Designing a minibinder against a ginger cysteine proteinase inhibitor

The target was a cysteine proteinase inhibitor from ginger (Zingiber officinale), or possibly one domain of it. The site lay on its beta strands, among a mix of hydrophobic and charged side chains.

Target sequence: MNALLEITRVVKAREQVVAGTLYHLTVEAVEGGEKKLYEAKVWVKPWLNFKQVEEFKHVGEQGKSSVNS

Starting binder, 80 residues: NEEMRKRIIIKKNRIEIIIEGDGFTNTIVAEGVSEEELEEIKRIILEKYEKKKKYYEENPDMTFEQVVLKVILMEIFGLN

The predicted pose of the binder on its target:
């Protein structure tokens, strides 16, 4: 994971209530001047002050307009 | 500046709320909800909705997408 990520917008957000909340996010973040898409799963139990990143991965790039073919 | 809309779907083992605003959709779901958990899970889901609604109303310069991102990040990372 790159510590220089800047999240600029959320493209998709799904929250799953389990023992706490499991967030399923697709976010846009800037890394090295390029906008990139990431998928993240984060589990939060607020009554325990617990949070755990279950998944965080690069799934695409958005900073390059017209990247589709 | 569009008004938020919500739709709640309750099935035997699943509770879902779909929140829409400014062309953005935030889905909150609970699956595998036992009978004993049902009322508490409904309360939690409604609290999540109300928190976003309040923040959206208090911040007229923000789109619903921005509100959802901000609220979720505050829950995950403690950002404001």
């Amino acid at each position: 994971m790159n510590a220089l990520l800047e999240i600029t917008r959320v493209v998709k957000a799904r929250e799953q209530v389990v023992a706490g909340t499991l967030y399923h996010l697709t976010v846009e973040a800037v890394e090295g001047g390029e906008k990139k898409l990431y998928e993240a799963k984060v589990w939060v139990k607020p009554w325990l002050n617990f949070k755990q990143v279950e998944e965080f991965k690069h799934v695409g790039e958005q900073g390059k307009s017209s990247v589709n073919s | 500046n569009e008004e938020m809309r919500k739709r709640i779907i309750i099935k035997k083992n699943r509770i879902e709320i779909i929140i829409e605003g400014d062309g953005f959709t935030n889905t909150i779901v609970a699956e595998g909800v036992s009978e004993e958990e049902l009322e508490e899970i409904k309360r939690i889901i409604l609290e999540k909705y109300e928190k976003k609604k309040k923040y959206y109303e208090e911040n007229p310069d923000m789109t619903f997408e921005q509100v959802v991102l901000k609220v979720i990040l505050m829950e995950i990372f403690g950002l404001n």

All structures and effects on binding came from a computer model's assessment of the interface, not from measurement. Each trial altered the best design so far, called the parent.

Trial 1 changed Phe24 to Trp, Ile28 to Asn and Val29 to Gln in the binder's third strand. The starting design could not be placed reliably on the target, so its contacts were unknown. The variant underperformed in silico. It too lacked a dependable placement, leaving the cause unclear.

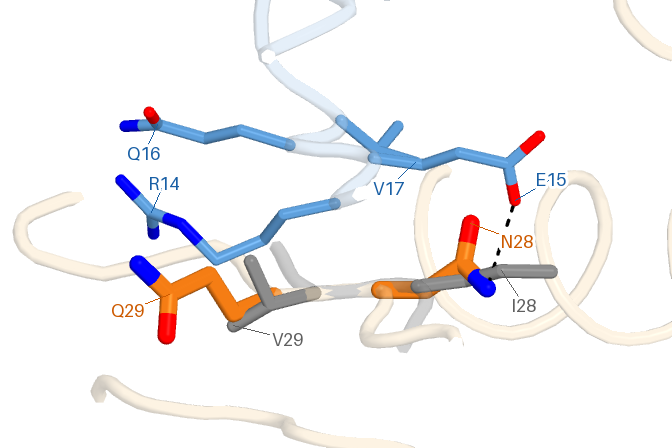
Binder Val29 to Gln and Ile28 to Asn, with old side chains gray, new ones orange, and target Arg14 through Val17 blue. Dashes in these pictures mark polar contacts in a single prediction; the discussion ignores those that don't recur across predictions.

Trial 2 changed binder Asn1 to Met in a loop, with Asn26 to Leu and Val29 to Ile in the third strand. Predicted affinity hardly moved, and the binding mode stayed unresolved. The starting design remained the parent.

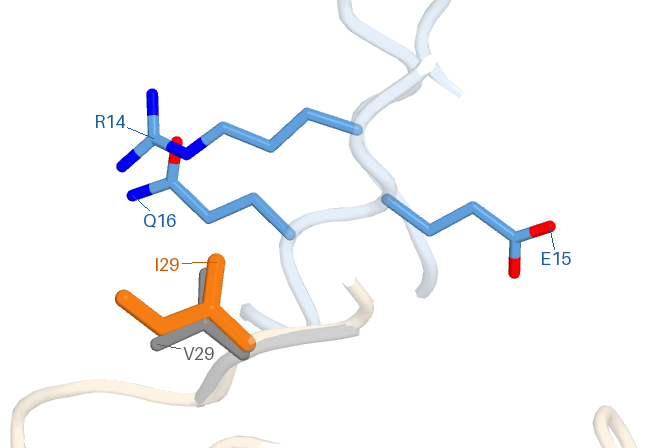
Binder Val29 to Ile, with target Arg14, Glu15 and Gln16.

Trial 3 changed binder Glu31 to Asp in the third strand, with Leu73 to Met and Glu75 to Asn in the second helix. This design was more likely to bind, by the model, and became the parent. A defined complex emerged: Asn75 hydrogen-bonded to target Tyr23, while Asp31 and Met73 grazed target Gln16 and Ile7, respectively. Losing the charge at 75 may have helped, but this trial could not separate the changes.

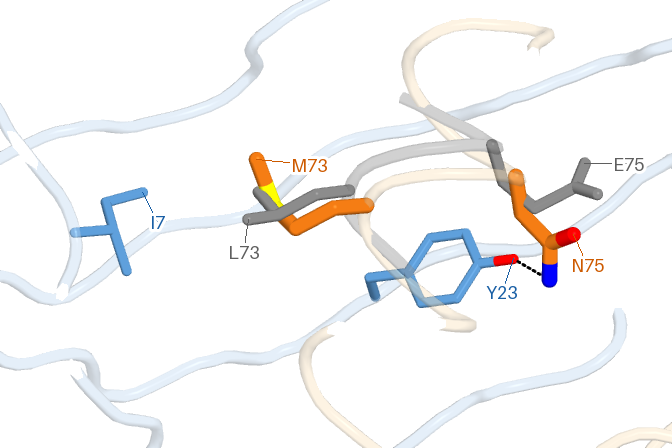
Binder Glu75 to Asn and Leu73 to Met, with target Ile7 and Tyr23.

Trial 4 changed binder Lys48 to His in the first helix, with Glu65 to Tyr and Ile76 to Trp in the second. Lys48 had formed a salt bridge with target Glu15 and a hydrogen bond with Thr21. Glu65 had rested against target Arg9 and Val10, hydrogen-bonding to the latter's backbone, and Ile76 against target Tyr23 and Val42. Predicted affinity fell sharply. No reliable complex remained, perhaps because polar anchors were lost or tryptophan was too bulky.

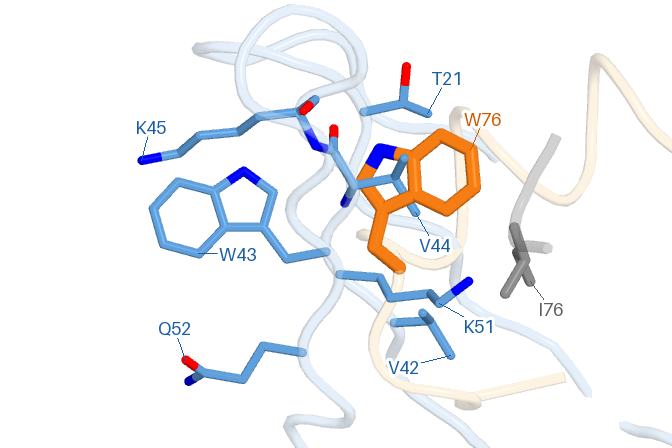
Binder Ile76 to Trp, overlaid on the parent's pose near target Val42, Val44 and Lys51.

Trial 5 changed binder Ala30 to Ser, Met73 to Trp and Phe77 to Leu. Ala30, in the third strand, had sat against target Val17, while the other two brushed target Ile7 and Lys51. The changes were predicted to impair binding severely, and the binder's placement became uncertain. Added bulk at 30 or 73 was one possible cause.

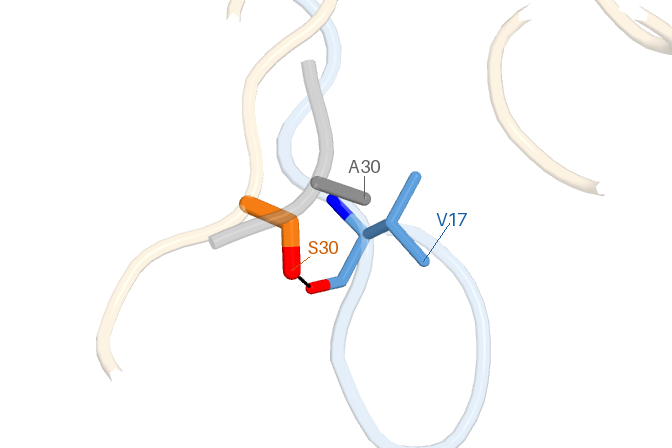
Binder Ala30 to Ser, with target Val17.

Trial 6 changed binder Ala30 to Met and Glu65 to Leu, replacing the neighbours of target Val17 and of Arg9 and Val10. The variant underperformed badly in silico, with no trustworthy contacts. Methionine may have crowded the valine, and leucine's side chain could offer no hydrogen bond.

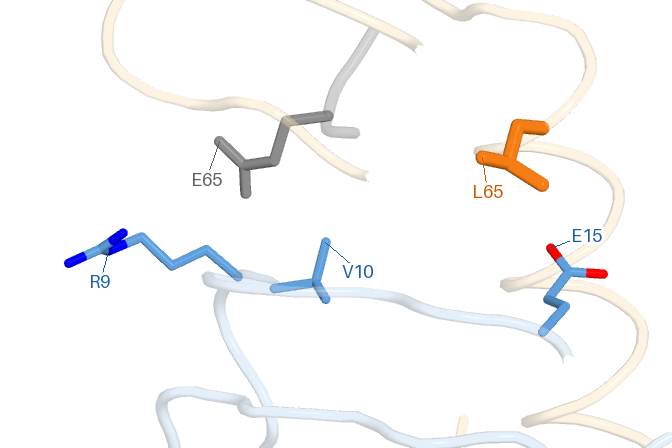
Binder Glu65 to Leu, overlaid on the parent's pose near target Arg9 and Val10.

Trial 7 changed Leu69 to Ala and Ile76 to Phe in the binder's second helix. Leu69 had covered target Ile7, Arg9 and Val10, and Ile76 had met target Tyr23 and Val42. The pair was predicted to destabilize the complex greatly, and no clear arrangement survived. Alanine may have left a gap, or the ring may have fitted poorly.

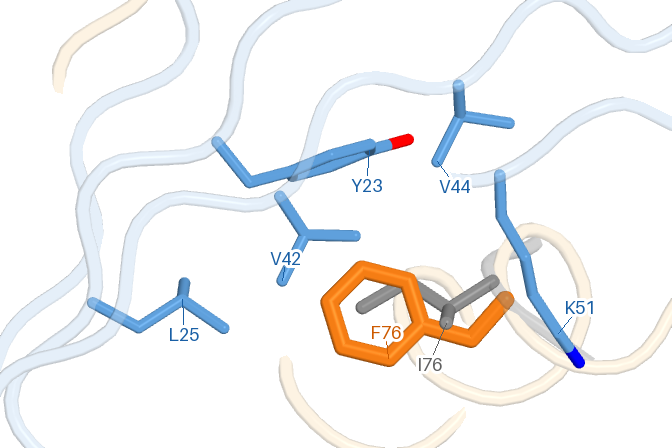
Binder Ile76 to Phe, with target Tyr23, Leu25 and Val42.

Trial 8 changed binder Thr27 to Glu and Leu69 to Phe. Thr27 had paired its backbone with target Ala13 and Glu15, and Leu69 had lain over target Ile7, Arg9 and Val10. Predicted affinity increased, and both changes were kept. Glu27 preserved the pairing and added a salt bridge to target Arg14, while Phe69 also reached target Thr8. Either the charge match or the broader packing could explain the gain. Nearby, binder Glu65 traded its hydrogen bond to target Val10 for a salt bridge with Arg9.

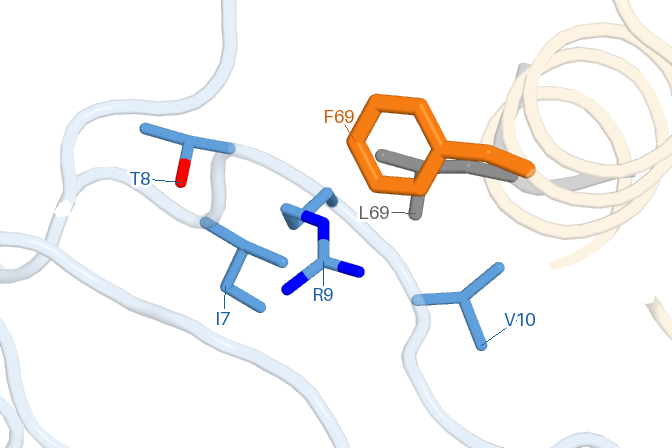
Binder Leu69 to Phe, with target Ile7 through Val10.

Trial 9 changed binder Phe77 to Trp, at a position that only skimmed target Lys51. The design was about as likely to bind, by the model, so Phe77 stayed. Tryptophan made the same faint contact, suggesting that the larger ring had little to engage.

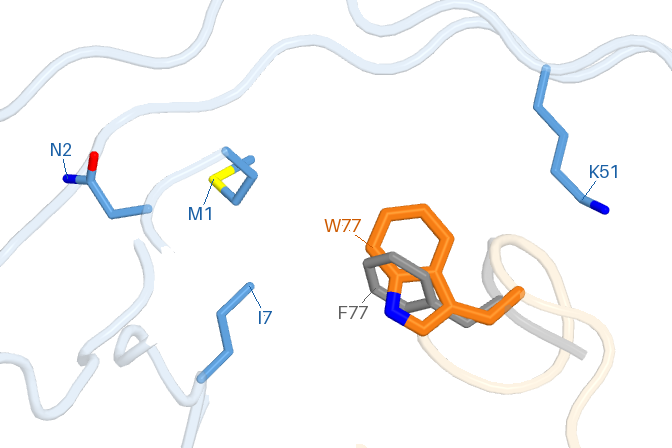
Binder Phe77 to Trp, with target Ile7 and Lys51.

Trial 10 changed binder Lys48 to Gln, Glu65 to Phe and Leu79 to Asn. The first two had formed salt bridges with target Glu15 and Arg9, while Leu79, in a loop, had no lasting contact. Predicted affinity dropped steeply, and the model could no longer settle on a complex. Neutral side chains could not keep those bridges, which may have contributed.

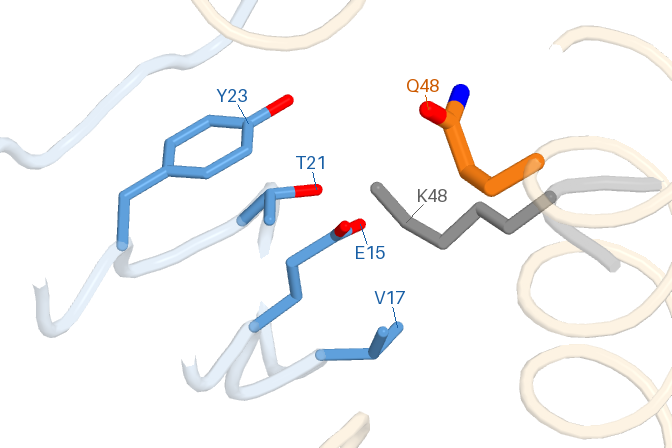
Binder Lys48 to Gln, with target Glu15, Val17 and Thr21.

Trial 11 changed binder Ala30 to Phe, Glu65 to Ile and Ile72 to Met. Ala30 had lightly touched target Val17, Glu65 had paired with target Arg9, and Ile72, in the second helix, had nestled against target Glu15, Tyr23 and Leu25. The result was far less likely to bind, by the model, and had no firm placement. Crowding, a lost salt bridge and disturbed packing were all plausible causes.

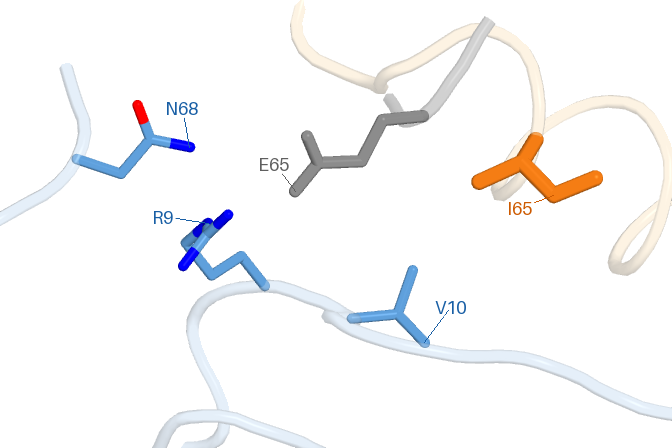
Binder Glu65 to Ile, overlaid on the parent's pose near target Arg9 and Val10.

Trial 12 changed binder Ile28 to Tyr, Lys48 to His and Ile72 to Lys. All three old residues had contacted target Glu15. Together the changes were predicted to impair binding greatly, leaving the interface undefined. Burying lysine beside target Tyr23 and Leu25 could have been costly, as could losing the salt bridge from Lys48.

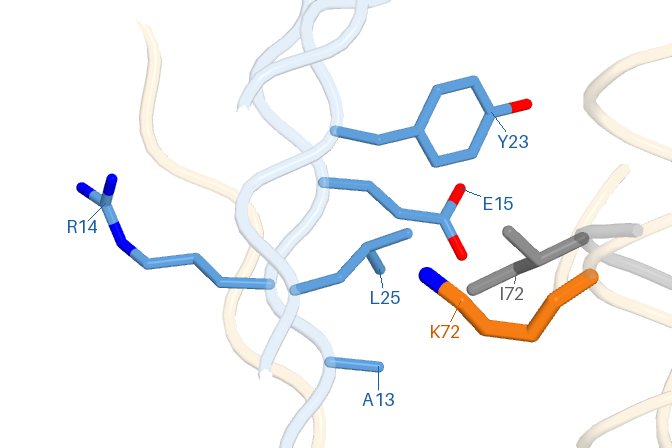
Binder Ile72 to Lys, overlaid on the parent's pose near target Glu15, Tyr23 and Leu25.

Trial 13 changed binder Asn75 to Glu, restoring the starting residue where asparagine had hydrogen-bonded to target Tyr23. Predicted affinity decreased. Glutamate kept that bond and leaned on the tyrosine, but brought its negative charge close to target Glu15. Repulsion was the likely cause, supporting a role for Asn75 in trial 3.

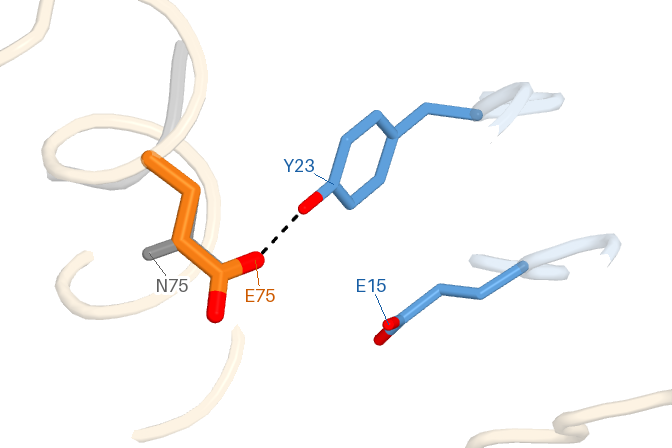
Binder Asn75 to Glu, with target Glu15 and Tyr23.

Trial 14 changed binder Glu27 to Gln and Ala30 to Glu. Glu27 had bridged to target Arg14, and Ala30 had grazed target Val17. The variant underperformed by a wide margin in silico and could not be positioned reliably. It removed a charge pair and put a larger, charged group by a hydrophobic residue, and either might have been responsible.

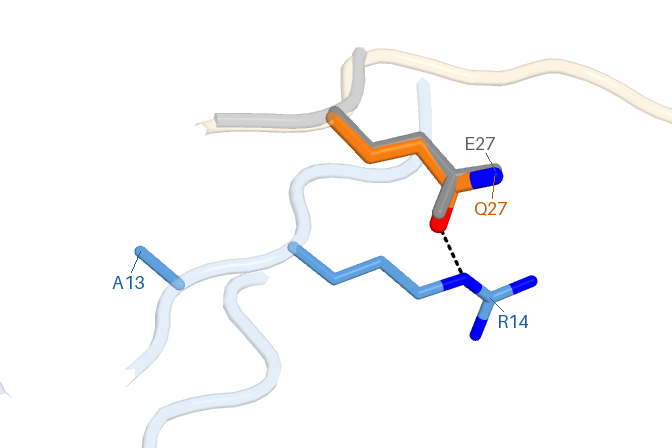
Binder Glu27 to Gln, with target Ala13 and Arg14.

Trial 15 changed binder Glu65 to Arg, reversing the charge that had paired with target Arg9. This was predicted to stabilize the complex and was carried forward. Despite their like charges, Arg65 lay against target Arg9 and hydrogen-bonded to the backbone of Val10. The packing and bonding of the long side chain apparently outweighed the repulsion.

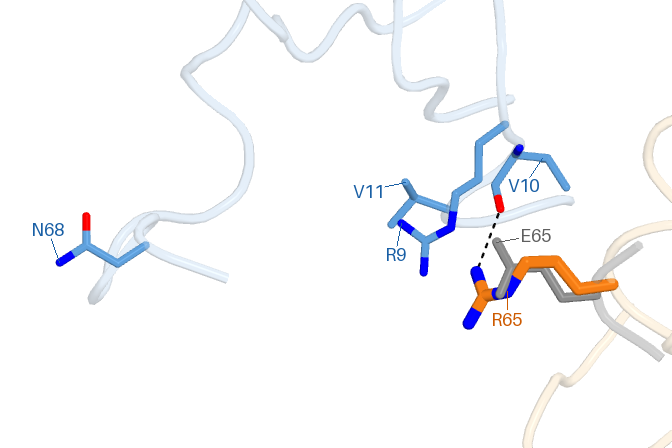
Binder Glu65 to Arg, with target Arg9, Val10 and Val11.

Trial 16 changed binder Ile17 to Leu and Ala30 to Gly. Ile17, in the second strand, had no consistent target contact, and Ala30 just reached target Val17. The variant outperformed the parent in silico and replaced it. Contacts were essentially unchanged and did not explain the gain, although glycine may have eased a tight fit.

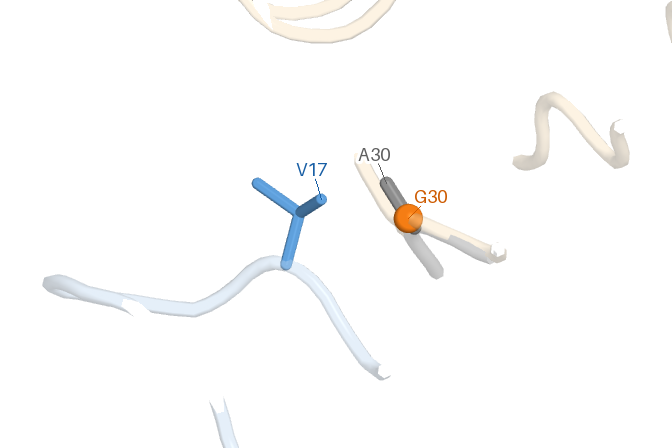
Binder Ala30 to Gly, with target Val17.

Trial 17 changed binder Glu27 to Asp, Lys52 to Arg and Phe77 to Leu. Glu27 had formed a salt bridge with target Arg14, as had Lys52, in the first helix, with target Glu15, while Phe77 brushed target Lys51. Predicted affinity decreased greatly. Both bridges survived, and binder Asp31 gained a hydrogen bond to target Gln16. However, binder Phe24, Lys48 and Ile72 lost packing against target Val11, Thr21 and Glu15, respectively. Altered side-chain lengths may have shifted the fit even though the charges were preserved.

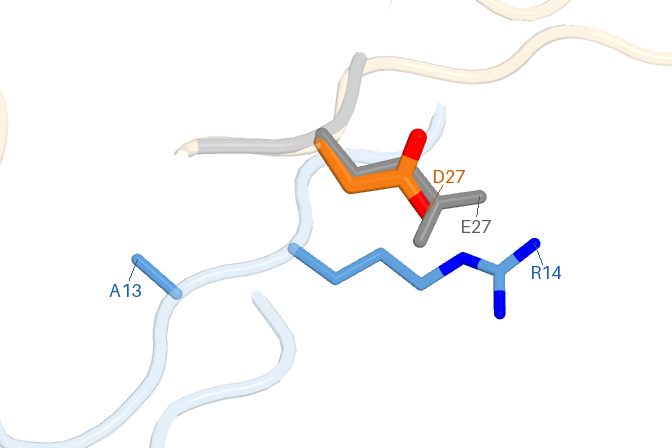
Binder Glu27 to Asp, with target Ala13 and Arg14.

Trial 18 changed binder Arg14 to Lys, Gly30 to Ala and Met73 to Gln. Binder Arg14, in the second strand, had sat near the target's own Arg14, while Gly30 and Met73 grazed target Val17 and Leu25. The changes were predicted to impair binding. Lys14 and Gln73 made no persistent contacts, and binder Phe69 lost its packing against target Thr8. Ala30 still brushed the valine, and its methyl group may have shared the blame.

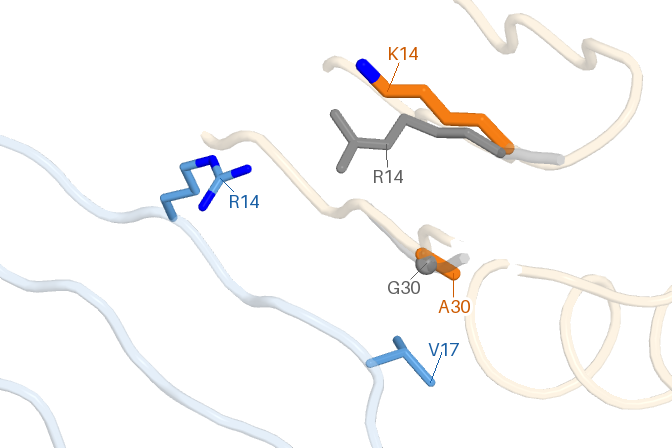
Binder Arg14 to Lys and Gly30 to Ala, with target Arg14 and Val17.

The best design came from trial 16 and was far more likely to bind, by the model, than the start. It carried Ile17 to Leu, Thr27 to Glu, Ala30 to Gly, Glu31 to Asp, Glu65 to Arg, Leu69 to Phe, Leu73 to Met and Glu75 to Asn.

Final binder: NEEMRKRIIIKKNRIELIIEGDGFTNEIVGDGVSEEELEEIKRIILEKYEKKKKYYEENPDMTFRQVVFKVIMMNIFGLN

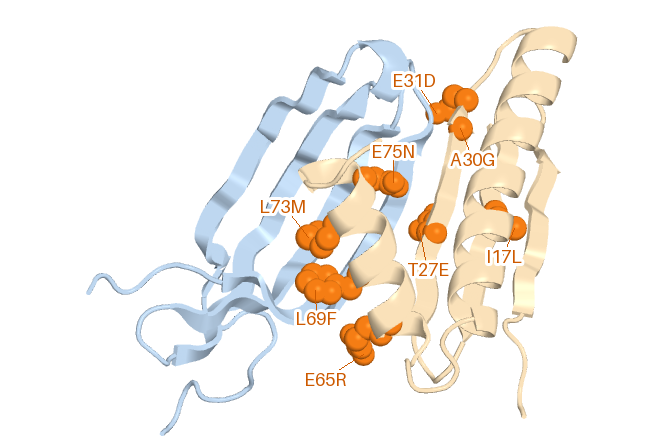
The final complex, with the target pale blue, the binder pale orange and side chains that differ from the start as orange spheres.

The predictions favored a binder strand that paired its backbone, through positions 27 and 29, with target Ala13, Glu15 and Val17. Around it, the preferred design matched charges, with Glu27 facing target Arg14 and Lys48 and Lys52 facing target Glu15. Hydrophobic side chains supplied the packing: Phe24 and Phe69 along target Ile7 through Lys12, Ile44 and Ile45 on target Val17, and Ile72 and Ile76 around target Tyr23.

Single changes gave the clearest evidence, favoring arginine at binder position 65 and neutral asparagine at 75, each over glutamate. The combined changes suggested, less certainly, keeping binder position 30 as small as possible and avoiding hydrophobic or aromatic residues at 65, aromatics at 76, and replacement of Glu27, Lys48 or Ile72.